Client: This site on a bacterial monooxygenase mixes greasy methionine, proline and aromatic side chains with charged arginines and a glutamate. How can an antibody Fv cover the former while satisfying the latter?

The target is: MTEEKLPERYVGPVMRVGDLADAVLDAIRIDNNEREIDVDEHASYIRIKVLGLCVIHLDTVSKMVGRKITRGDIEMMMPSFEGFITTTTDSIVFRDKY

The starting Fv is: VH: QVQLVQSGAEVKKPGSSVKVSCKASGGSISDSHYSWVRQAPGQGLEWMGWIFLFFGGTNYAQKFQGRVIITADESSNTAYMELNSLKSEDTAVYYCAKSRRYDFDSEYYPNNAALVIWGQGTMVTVSS VL: DIVLTQTPLSLPVSLGDQASISCRSSQSLLYDNDTYLLHWYLQKPGQSPKLLIYKASNRASGVPDRFSGSGSGTDFTLKISRVEAEDLGVYFCSQNLQGFQYTFGAGTKLELK

A model of the two together, with the target as the first chain:
């Protein structure tokens, strides 16, 4: 790859605290295991930060929480995020550039 | 019941910056997405970004990434949009607009989608 | 980006006419089984936009019942059963399917013949 090395930025969801937020964090750690991950914890929410690219696979979240999880279920508990968001039937993806 | 009142019109030179304010009354600047939307003369609406102060998040449209800074000050109940490196094509009316208040006790994402309250707009003219 | 295409761009009417405005999306705006994140705003001359219809078919508070929204998938329609003078202005459709990131149609100007 001939791309000039520019600093990546943290991207990812802000999730209301709860079992779904914990499952999303676990899923992110599984499916983005080669990237730097940092978590800012607050009383009522967590900010999940993944360097450059954050992929949430809905099937992985479902396994972590023990029930079928849709895109809408996550978005109802995701009042904020960092990066450019794209969704498919199977995933939610955050990127530092479009 | 919430009202958004914006700062007055501005005339700017190319290359300079503008900072427009949006003061909320009857509600909190921190309790929902506060968006900035602009409209060039005779043109349509263009979303620039939002801030959701309670969660400490901002998000910008790709076109404006790097030139726009959206902030808010809870003590004055005011949001701000700063646009840098102004060009003549940035001549527009700039609106602040908010979604419905976020309710921690319910599932409000689809209900918070629309921009339900708009400020009166701020004309920014960029000319030599 | 999700592109919204409005037709027509200009709609000349007489007062009392029925008016119909179309908004077509470059991709489906389905959020869940029954919800489409497509909204309609009216901007009267010299005023800021005001919300008319949210989630394709729900009238905002204070909006007369002569306004109705319909559609699904990629194709949406705003209808005015009997145009009144206060209805003149520019109508915009908007979507925010992907995380409160909004795009707008180019607008349809409802004006007297």
């Amino acid at each position: 790859m001939t791309e000039e090395k520019l600093p990546e930025r943290y991207v990812g969801p802000v999730m209301r605290v709860g079992d779904l937020a914990d499952a999303v964090l676990d899923a992110i750690r599984i499916d983005n295991n080669e990237r730097e991950i940092d978590v800012d914890e607050h009383a009522s929410y967590i900010r999940i930060k993944v360097l450059g690219l954050c992929v949430i696979h809905l099937d992985t979240v479902s396994k972590m929480v023990g029930r079928k999880i849709t895109r809408g279920d996550i978005e109802m508990m995701m009042p904020s995020f960092e990066g450019f968001i794209t969704t498919t039937t199977d995933s939610i993806v955050f990127r530092d550039k479009y | 019941q919430v009202q958004l009142v914006q700062s007055g019109a501005e005339v700017k030179k190319p290359g300079s910056s503008v900072k427009v304010s949006c003061k909320a009354s009857g509600g909190s600047i921190s309790d929902s997405h506060y968006s900035w939307v602009r409209q060039a003369p005779g043109q349509g609406l263009e979303w620039m970004g939002w801030i959701f102060l309670f969660f400490g998040g901002t998000n910008y449209a790709q076109k404006f990434q790097g030139r726009v800074i959206i902030t808010a000050d809870e003590s004055s109940n005011t949001a701000y949009m700063e646009l840098n490196s102004l060009k003549s094509e940035d001549t527009a009316v700039y609106y602040c607009a908010k979604s419905r208040r976020y309710d921690f006790d319910s599932e409000y994402y689809p209900n918070n989608a629309a921009l339900v309250i708009w400020g009166q707009g701020t004309m920014v003219t960029v000319s030599s | 980006d999700i592109v919204l295409t409005q037709t027509p761009l200009s709609l000349p009417v007489s007062l009392g006419d029925q008016a119909s405005i179309s908004c077509r999306s470059s991709q489906s705006l389905l959020y869940d089984n029954d919800t489409y994140l497509l909204h309609w705003y009216l901007q009267k001359p010299g005023q800021s936009p005001k919300l008319l219809i949210y989630k394709a078919s729900n009238r905002a508070s204070g909006v007369p019942d002569r306004f109705s929204g319909s559609g699904s998938g990629t194709d949406f329609t705003l209808k005015i059963s009997r145009v009144e003078a206060e209805d003149l202005g520019v109508y915009f459709c908007s979507q925010n399917l992907q995380g409160f990131q909004y795009t707008f149609g180019a607008g349809t100007k409802l004006e007297l013949k």

Consultant: We can take the mutations round by round. Every structure here is predicted, and every outcome is computed from those structures rather than measured. Numbering runs sequentially along each chain, not by an antibody scheme. Binder residues are marked heavy or light; all others belong to the target.

Client: How would you describe the impact of heavy Tyr108→Pro with light Gly99→Phe?

Consultant: Positive, by the prediction, and the pair becomes the running best. In CDR-L3, light Gly99 only grazes Phe81 and Ile85, whereas phenylalanine lies against both and reaches Glu75, Met78 and Pro79. Heavy 108, in CDR-H3, has no lasting contact in either form, though nearby heavy Phe104 gains Met77 and Pro79. Covering a largely nonpolar patch plausibly helps, but the mutations share the credit.

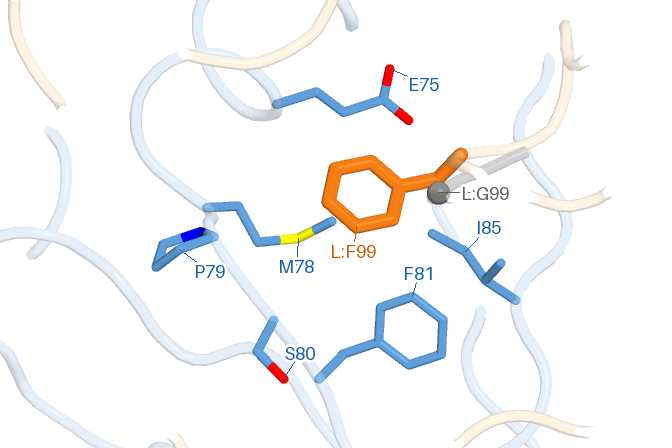
Light Gly99→Phe among Glu75, Met78, Pro79, Phe81 and Ile85, with the old side chain gray, the new one orange and target residues blue. Each close-up shows one of several predicted models, with close polar atoms joined by dashes; the text follows the consensus of the predictions, so the two can differ.

Client: Is binding preserved with heavy Asp105→Phe and light Leu97→Ile?

Consultant: No, predicted binding is reduced, so neither stays. Light Ile97 makes a backbone hydrogen bond to Arg71, which the leucine only brushes, and heavy 105 stays clear of the target. Elsewhere, heavy Phe104 loses Met77 and light Phe99 loses Pro79, which may outweigh the gains.

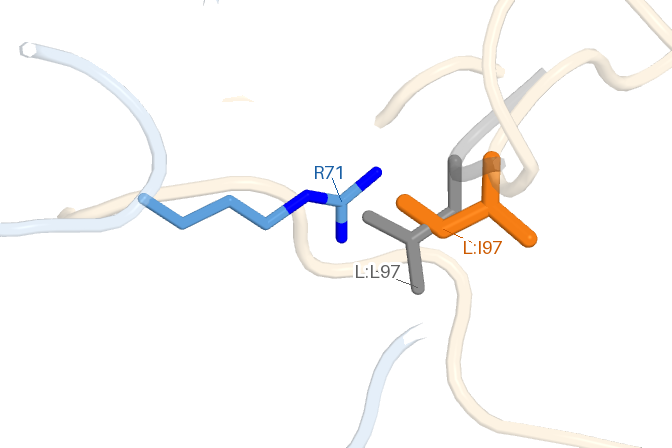
Light Leu97→Ile beside target Arg71.

Client: Can you tell me whether heavy Phe55→Tyr, light Tyr31→Lys and light Phe99→Tyr improve affinity?

Consultant: No, predicted affinity is steady, and the running best stands. Heavy Tyr55, in CDR-H2, keeps Val14, Tyr45 and Pro79 and adds Arg16. Light Tyr99 hydrogen-bonds to the backbones of Glu75 and Met78 but leaves Pro79. In CDR-L1, light Lys31 trades a hydrogen bond with Glu75 for a salt bridge, while bringing positive charge close to Arg71. The gains and costs may cancel.

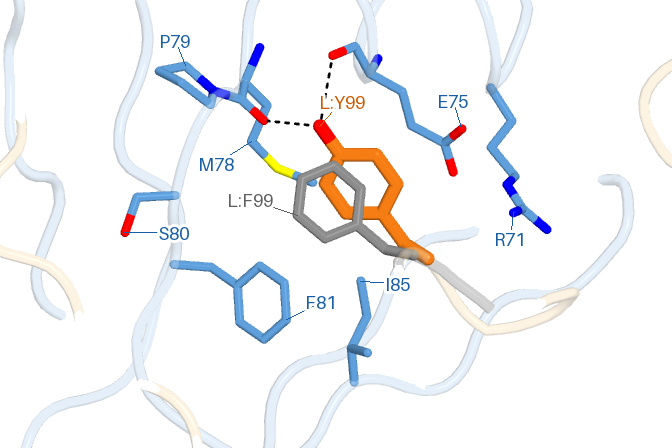
Light Phe99→Tyr with target Glu75, Met78, Phe81 and Ile85.

Client: Should I expect heavy Phe54→Ser, heavy Gly56→Asn and light Phe99→Leu to leave binding intact, or change it?

Consultant: Leave it intact, as modelled, so they are not adopted. The smaller light Leu99 retains only Glu75 and Phe81. In CDR-H2, heavy Ser54 skims Tyr45, while heavy Asn56 hydrogen-bonds to Tyr45 and, through its backbone, Arg47. These polar links may offset the lost packing.

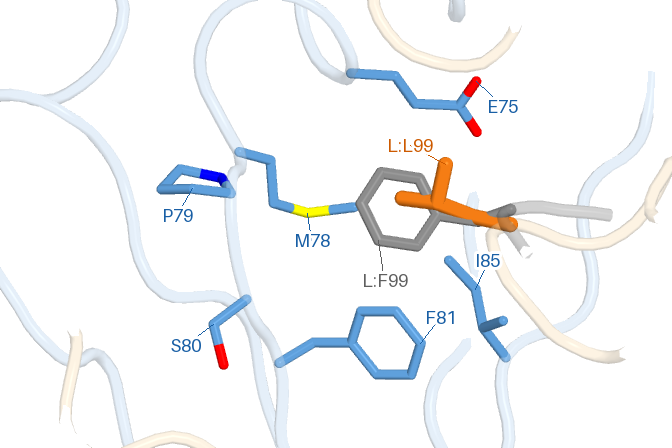
Light Phe99→Leu with target Glu75, Met78, Phe81 and Ile85.

Client: If we introduce heavy Phe54→Asp and light Asp32→Ser, should the binder improve?

Consultant: No, expect a decline; both are dropped. Light Asp32 hydrogen-bonds to Thr70 and the Gly72 backbone at the start of a helix, and the shorter serine holds neither. Heavy 54 has no persistent contact either way, but heavy Phe104 slips off Arg16 and Pro79. Either mutation could be responsible.

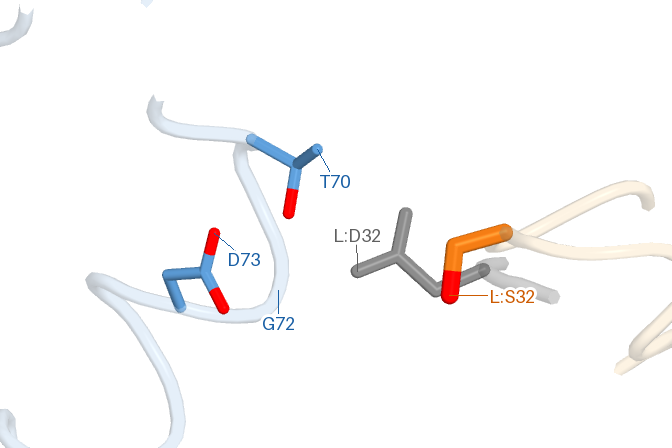
Light Asp32→Ser near target Thr70, Gly72 and Asp73.

Client: Is the effect of heavy Phe104→Leu with light Gln101→Phe positive, negative or null?

Consultant: Null, in the prediction, so the running best is unchanged. Heavy Phe104 rests on Arg16, Met77 and Pro79, while leucine hardly reaches the first two. Light 101, in CDR-L3, gives up a faint touch on Ile85. The heavy ring seems dispensable, unless the other mutation compensates.

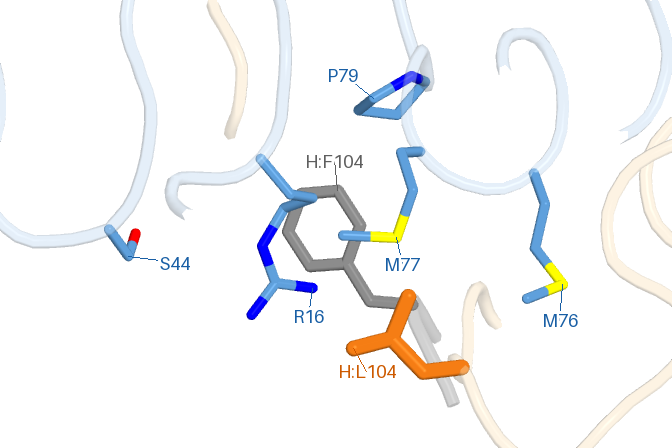
Heavy Phe104→Leu with target Arg16, Met77 and Pro79.

Client: What impact do heavy Phe55→Trp and heavy Gly56→Gln have?

Consultant: Most likely negligible, as computed, and neither is kept. Tryptophan covers Val14, Tyr45 and Pro79 just as phenylalanine does, but the backbone hydrogen bond to Arg47 goes. Heavy Gln56 finds no stable partner. A larger ring appears to add nothing here.

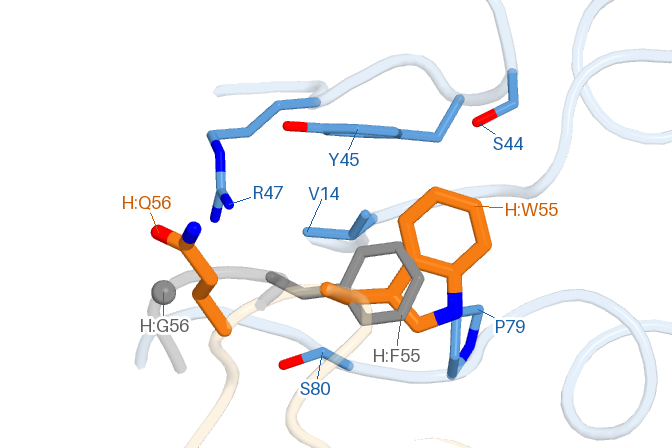
Heavy Phe55→Trp and Gly56→Gln with target Val14, Tyr45, Arg47 and Pro79.

Client: Is binding preserved with heavy Phe55→Leu, heavy Asn59→Leu and light Phe99→Tyr?

Consultant: No, predicted binding is greatly reduced, and the set is discarded. Heavy Leu55 still covers its patch. Heavy Leu59, also in CDR-H2, stays against Phe81 but lacks the amide that bonds to the Gly83 backbone. The binder shifts, with light Tyr99 moving toward Arg71 and Thr87. Since that tyrosine is tolerated in an earlier round, the lost bond is a reasonable suspect, though it is not isolated.

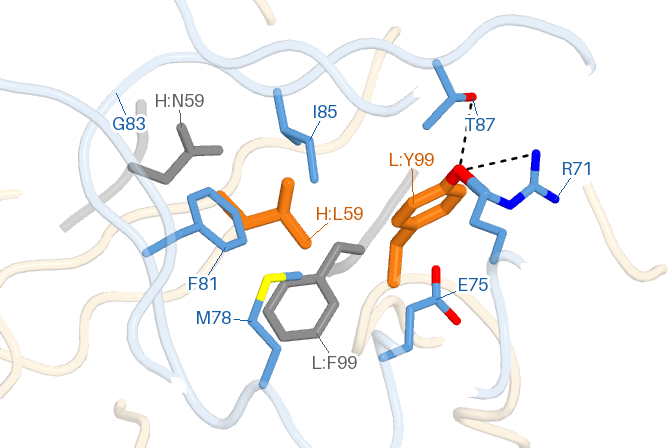
Light Phe99→Tyr and heavy Asn59→Leu with target Arg71, Glu75, Phe81, Gly83 and Thr87.

Client: Does heavy Asp105→Tyr alone improve affinity?

Consultant: No, predicted affinity drops, so aspartate stays. It has no regular contact, and tyrosine merely grazes Arg16, so contacts do not explain this. Both aromatic replacements accompany a decline; perhaps negative charge near Arg16, or a small polar residue in this loop, is useful.

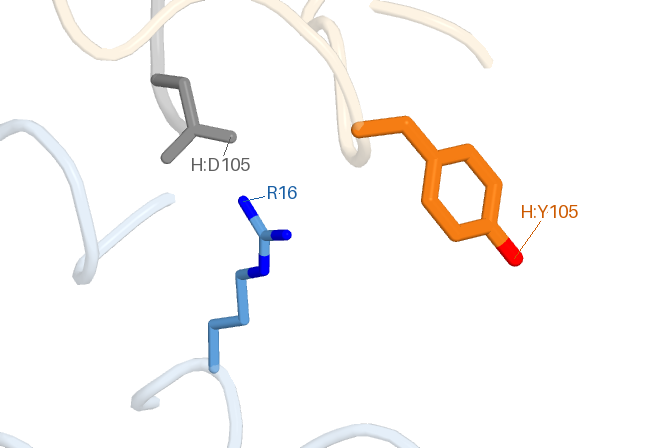
Heavy Asp105→Tyr near target Arg16, with the old binder laid onto the new pose.

Client: Would light Gln101→Pro leave binding intact, or change it?

Consultant: Change it, much for the worse in the prediction, and it is rejected. Glutamine only brushes Ile85, yet with proline the binder cannot be placed reliably on the target. Proline restricts the backbone and removes its amide hydrogen, so it may distort CDR-L3.

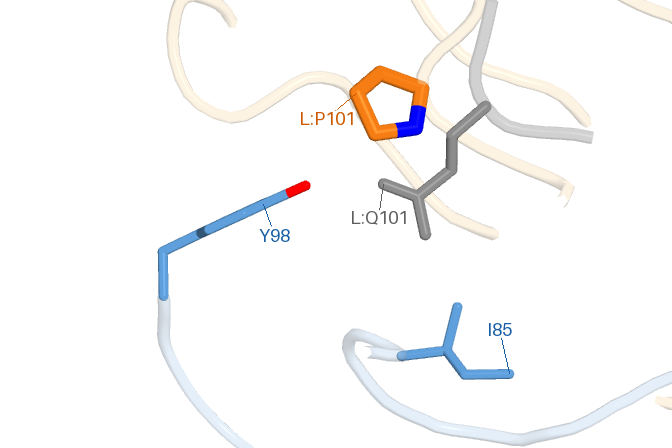
Light Gln101→Pro near target Ile85 and Tyr98, with the variant laid onto the earlier design's pose.

Client: If we introduce light Phe99→His, should we expect improvement?

Consultant: Yes, improvement is expected, and this becomes the running best. Histidine keeps the packing against Glu75, Met78, Phe81 and Ile85, and adds hydrogen bonds to Glu75 and the Met78 backbone. A compact polar ring seems to suit this mixed patch, even though it leaves Pro79 and light Asp32 loses its hydrogen bonds.

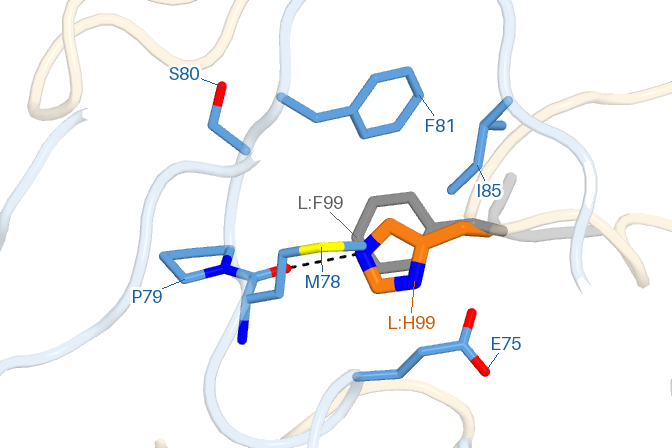
Light Phe99→His with target Glu75, Met78, Phe81 and Ile85.

Client: Is the effect of heavy Ser106→Leu positive, negative or null?

Consultant: Strongly negative, as computed, so serine remains. Neither residue makes a lasting contact, which leaves the result unexplained at the interface. A bulky hydrophobic side chain might disturb the shape of CDR-H3.

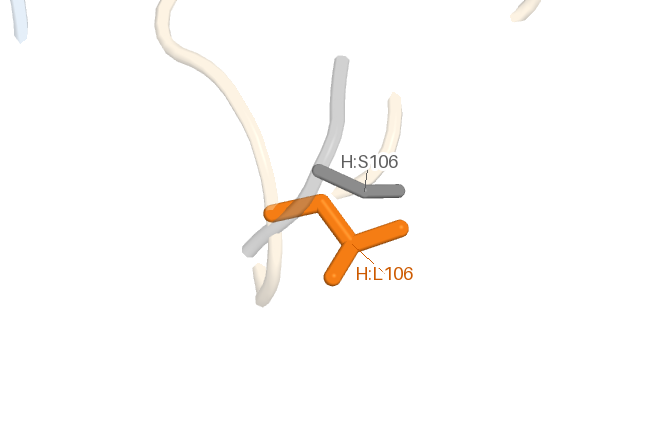
Heavy Ser106→Leu, with the old binder laid onto the new pose and no target residue close enough to draw.

Client: How would you describe the impact of heavy Tyr109→Glu, light Tyr31→Leu and light His99→Phe?

Consultant: Positive, by the prediction, and all three enter the running best. Heavy Glu109 and light Leu31 both give up the tyrosines' contacts with Glu75, which heavy Asn111 now meets. Light Leu31 still lies against Arg71 and Gly72, and its backbone and that of light Leu30 bond to Arg71. Light Phe99 loses histidine's hydrogen bonds and Phe81 but reaches Arg71, Thr87 and Ile92. Because histidine wins when swapped in alone, I infer that the neighbours either change the preferred ring or outweigh its cost.

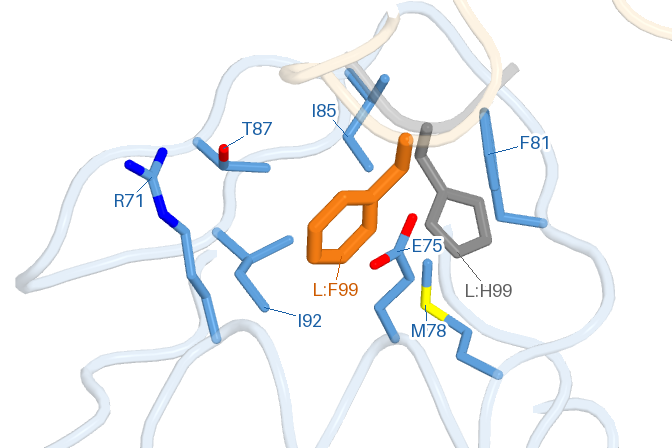
Light His99→Phe with target Arg71, Glu75, Met78, Ile85, Thr87 and Ile92.

Client: Is binding preserved if this design takes heavy Ser106→Leu and light Gln98→Val?

Consultant: No, it is predicted to weaken, and neither is retained. Heavy 106 now bonds to Arg16 through its backbone, with either side chain. Light Gln98 lies along Thr86 and Thr87 and hydrogen-bonds to the latter's side chain and backbone. Valine, short and nonpolar, scarcely reaches that strand. That loss may matter, but the leucine is already suspect.

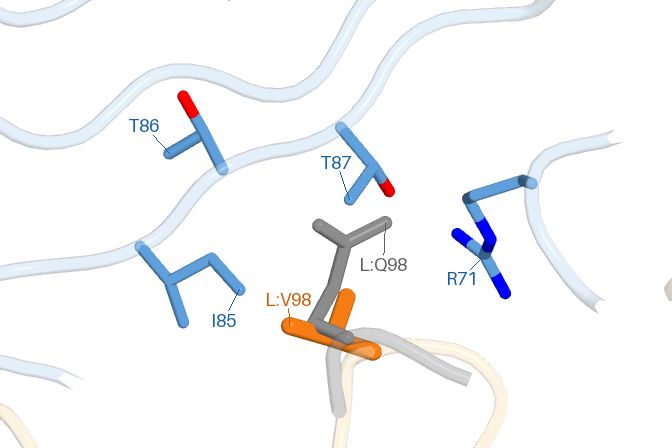
Light Gln98→Val with target Arg71, Ile85, Thr86 and Thr87.

Client: Can you tell me whether light Gln101→Ala improves affinity?

Consultant: No, modelled affinity drops, so glutamine stays. In this design it leans on Ile85, which alanine does not reach, and hydrogen bonds from heavy Asn59 to Gly83 and light Leu31 to Arg71 also vanish. Given the earlier tolerance of phenylalanine without target contact, a larger residue here may help support the surrounding loops.

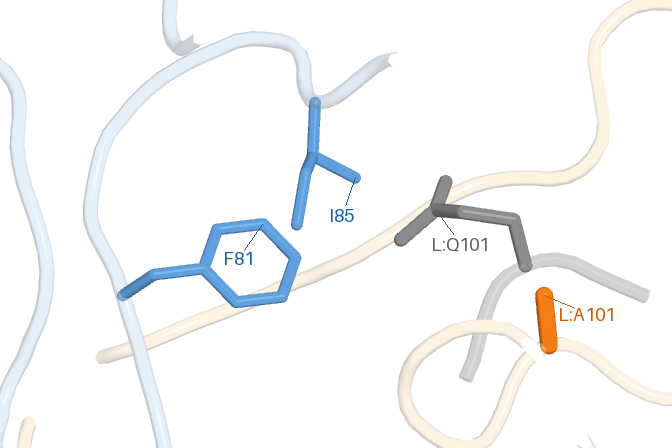
Light Gln101→Ala near target Phe81 and Ile85.

Client: Should heavy Asn59→Gln with light Leu31→Pro leave binding intact, or change it?

Consultant: Change it, for the worse as predicted, and the running best holds. Heavy Gln59 keeps the Phe81 packing and Gly83 bond and adds a bond to the Phe81 backbone. Light Pro31 loses Arg71 and Gly72, and light Leu30 lets go of Arg71 too. The proline looks the likelier cause, though it is not tried alone.

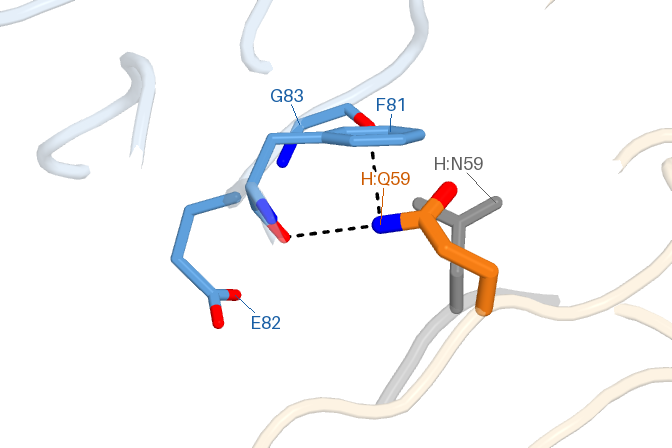
Heavy Asn59→Gln with target Phe81, Glu82 and Gly83.

Client: If we combine heavy Ser106→Leu, light Asp32→Ser and light Gln98→Val, should the binder improve?

Consultant: No, expect a decline; none carries forward. Light Ser32 removes a negative charge near Asp73 but sacrifices the hydrogen bond to Thr70. Light Val98 again forfeits the bonds to Thr87, while heavy Leu106 keeps its backbone link to Arg16. Any relief from repulsion seems too small to cover the costs.

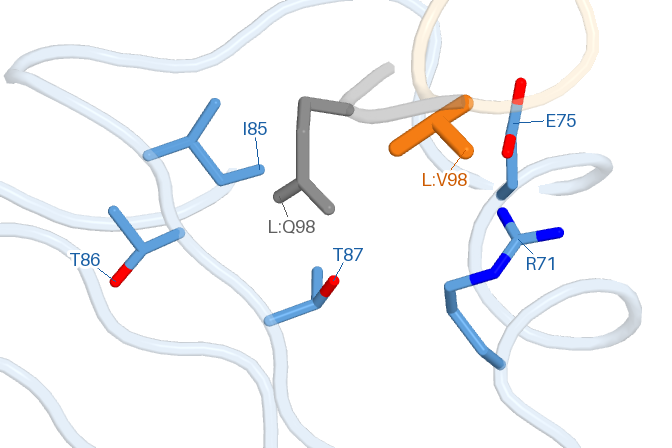
Light Gln98→Val with target Arg71, Glu75, Thr86 and Thr87.

Client: Is the effect of heavy His33→Asn, heavy Gly57→His and light Asp32→Asn positive, negative or null?

Consultant: Strongly negative, as computed, and all are set aside. No trustworthy arrangement of the complex emerges, so the new contacts are unknown. Beforehand, heavy His33 in CDR-H1 bonds to the Pro79 backbone, heavy Gly57 skims Ser80, and light Asp32 bonds to Thr70. Broken bonds or crowding near Ser80 are possible causes.

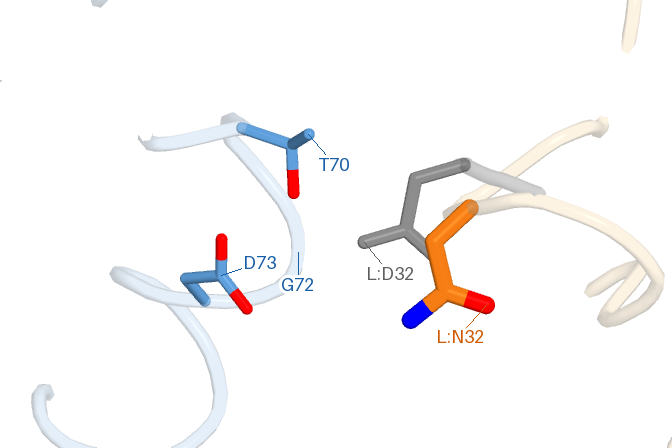
Light Asp32→Asn near target Thr70, Gly72 and Asp73, with the variant laid onto the earlier design's pose.

Client: Which design is best overall?

Consultant: The one carrying heavy Tyr108→Pro, heavy Tyr109→Glu, light Tyr31→Leu and light Gly99→Phe. It is predicted to be far better than the start, with a confidently modelled interface in which heavy Pro108 now rests on Met76 and Met77.

Its sequence is: VH: QVQLVQSGAEVKKPGSSVKVSCKASGGSISDSHYSWVRQAPGQGLEWMGWIFLFFGGTNYAQKFQGRVIITADESSNTAYMELNSLKSEDTAVYYCAKSRRYDFDSEPEPNNAALVIWGQGTMVTVSS VL: DIVLTQTPLSLPVSLGDQASISCRSSQSLLLDNDTYLLHWYLQKPGQSPKLLIYKASNRASGVPDRFSGSGSGTDFTLKISRVEAEDLGVYFCSQNLQFFQYTFGAGTKLELK

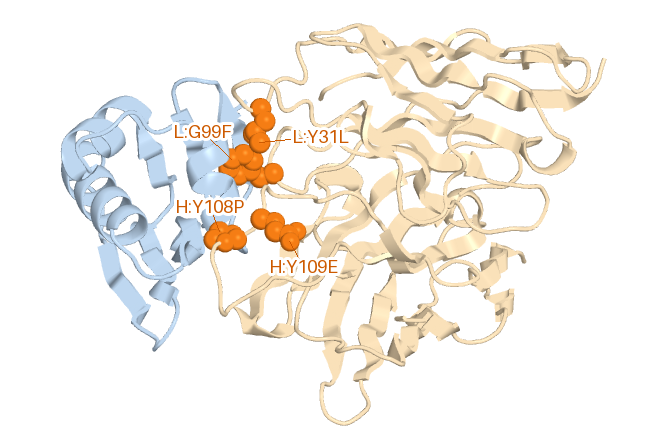
The whole final complex, with the target pale blue, the binder pale orange and side chains that differ from the start as orange spheres.

Client: What does this target want from a binder?

Consultant: The predictions favor aromatic cover for its nonpolar surface: heavy Trp50 on Phe81, heavy Phe52 on Pro79, heavy Phe55 across Val14, Tyr45 and Pro79, and a ring at light 99 against Glu75, Met78 and Ile85. That ring can be histidine or phenylalanine, depending on its neighbours.

Around this core, they favor polar side chains with specific partners: heavy His33 and heavy Asn59 for the Pro79 and Gly83 backbones, light Asp32 for Thr70, and light Gln98 for Thr87, although that evidence comes from combined mutations. The arginines are met by backbone hydrogen bonds, from CDR-L1 for Arg71 and CDR-H3 for Arg16.

They disfavor removing those polar links, proline at light 101 and probably light 31, alanine at light 101, aromatics at heavy 105 and leucine at heavy 106. Several of these residues hardly meet the target, so sparse contact does not make a position free to change.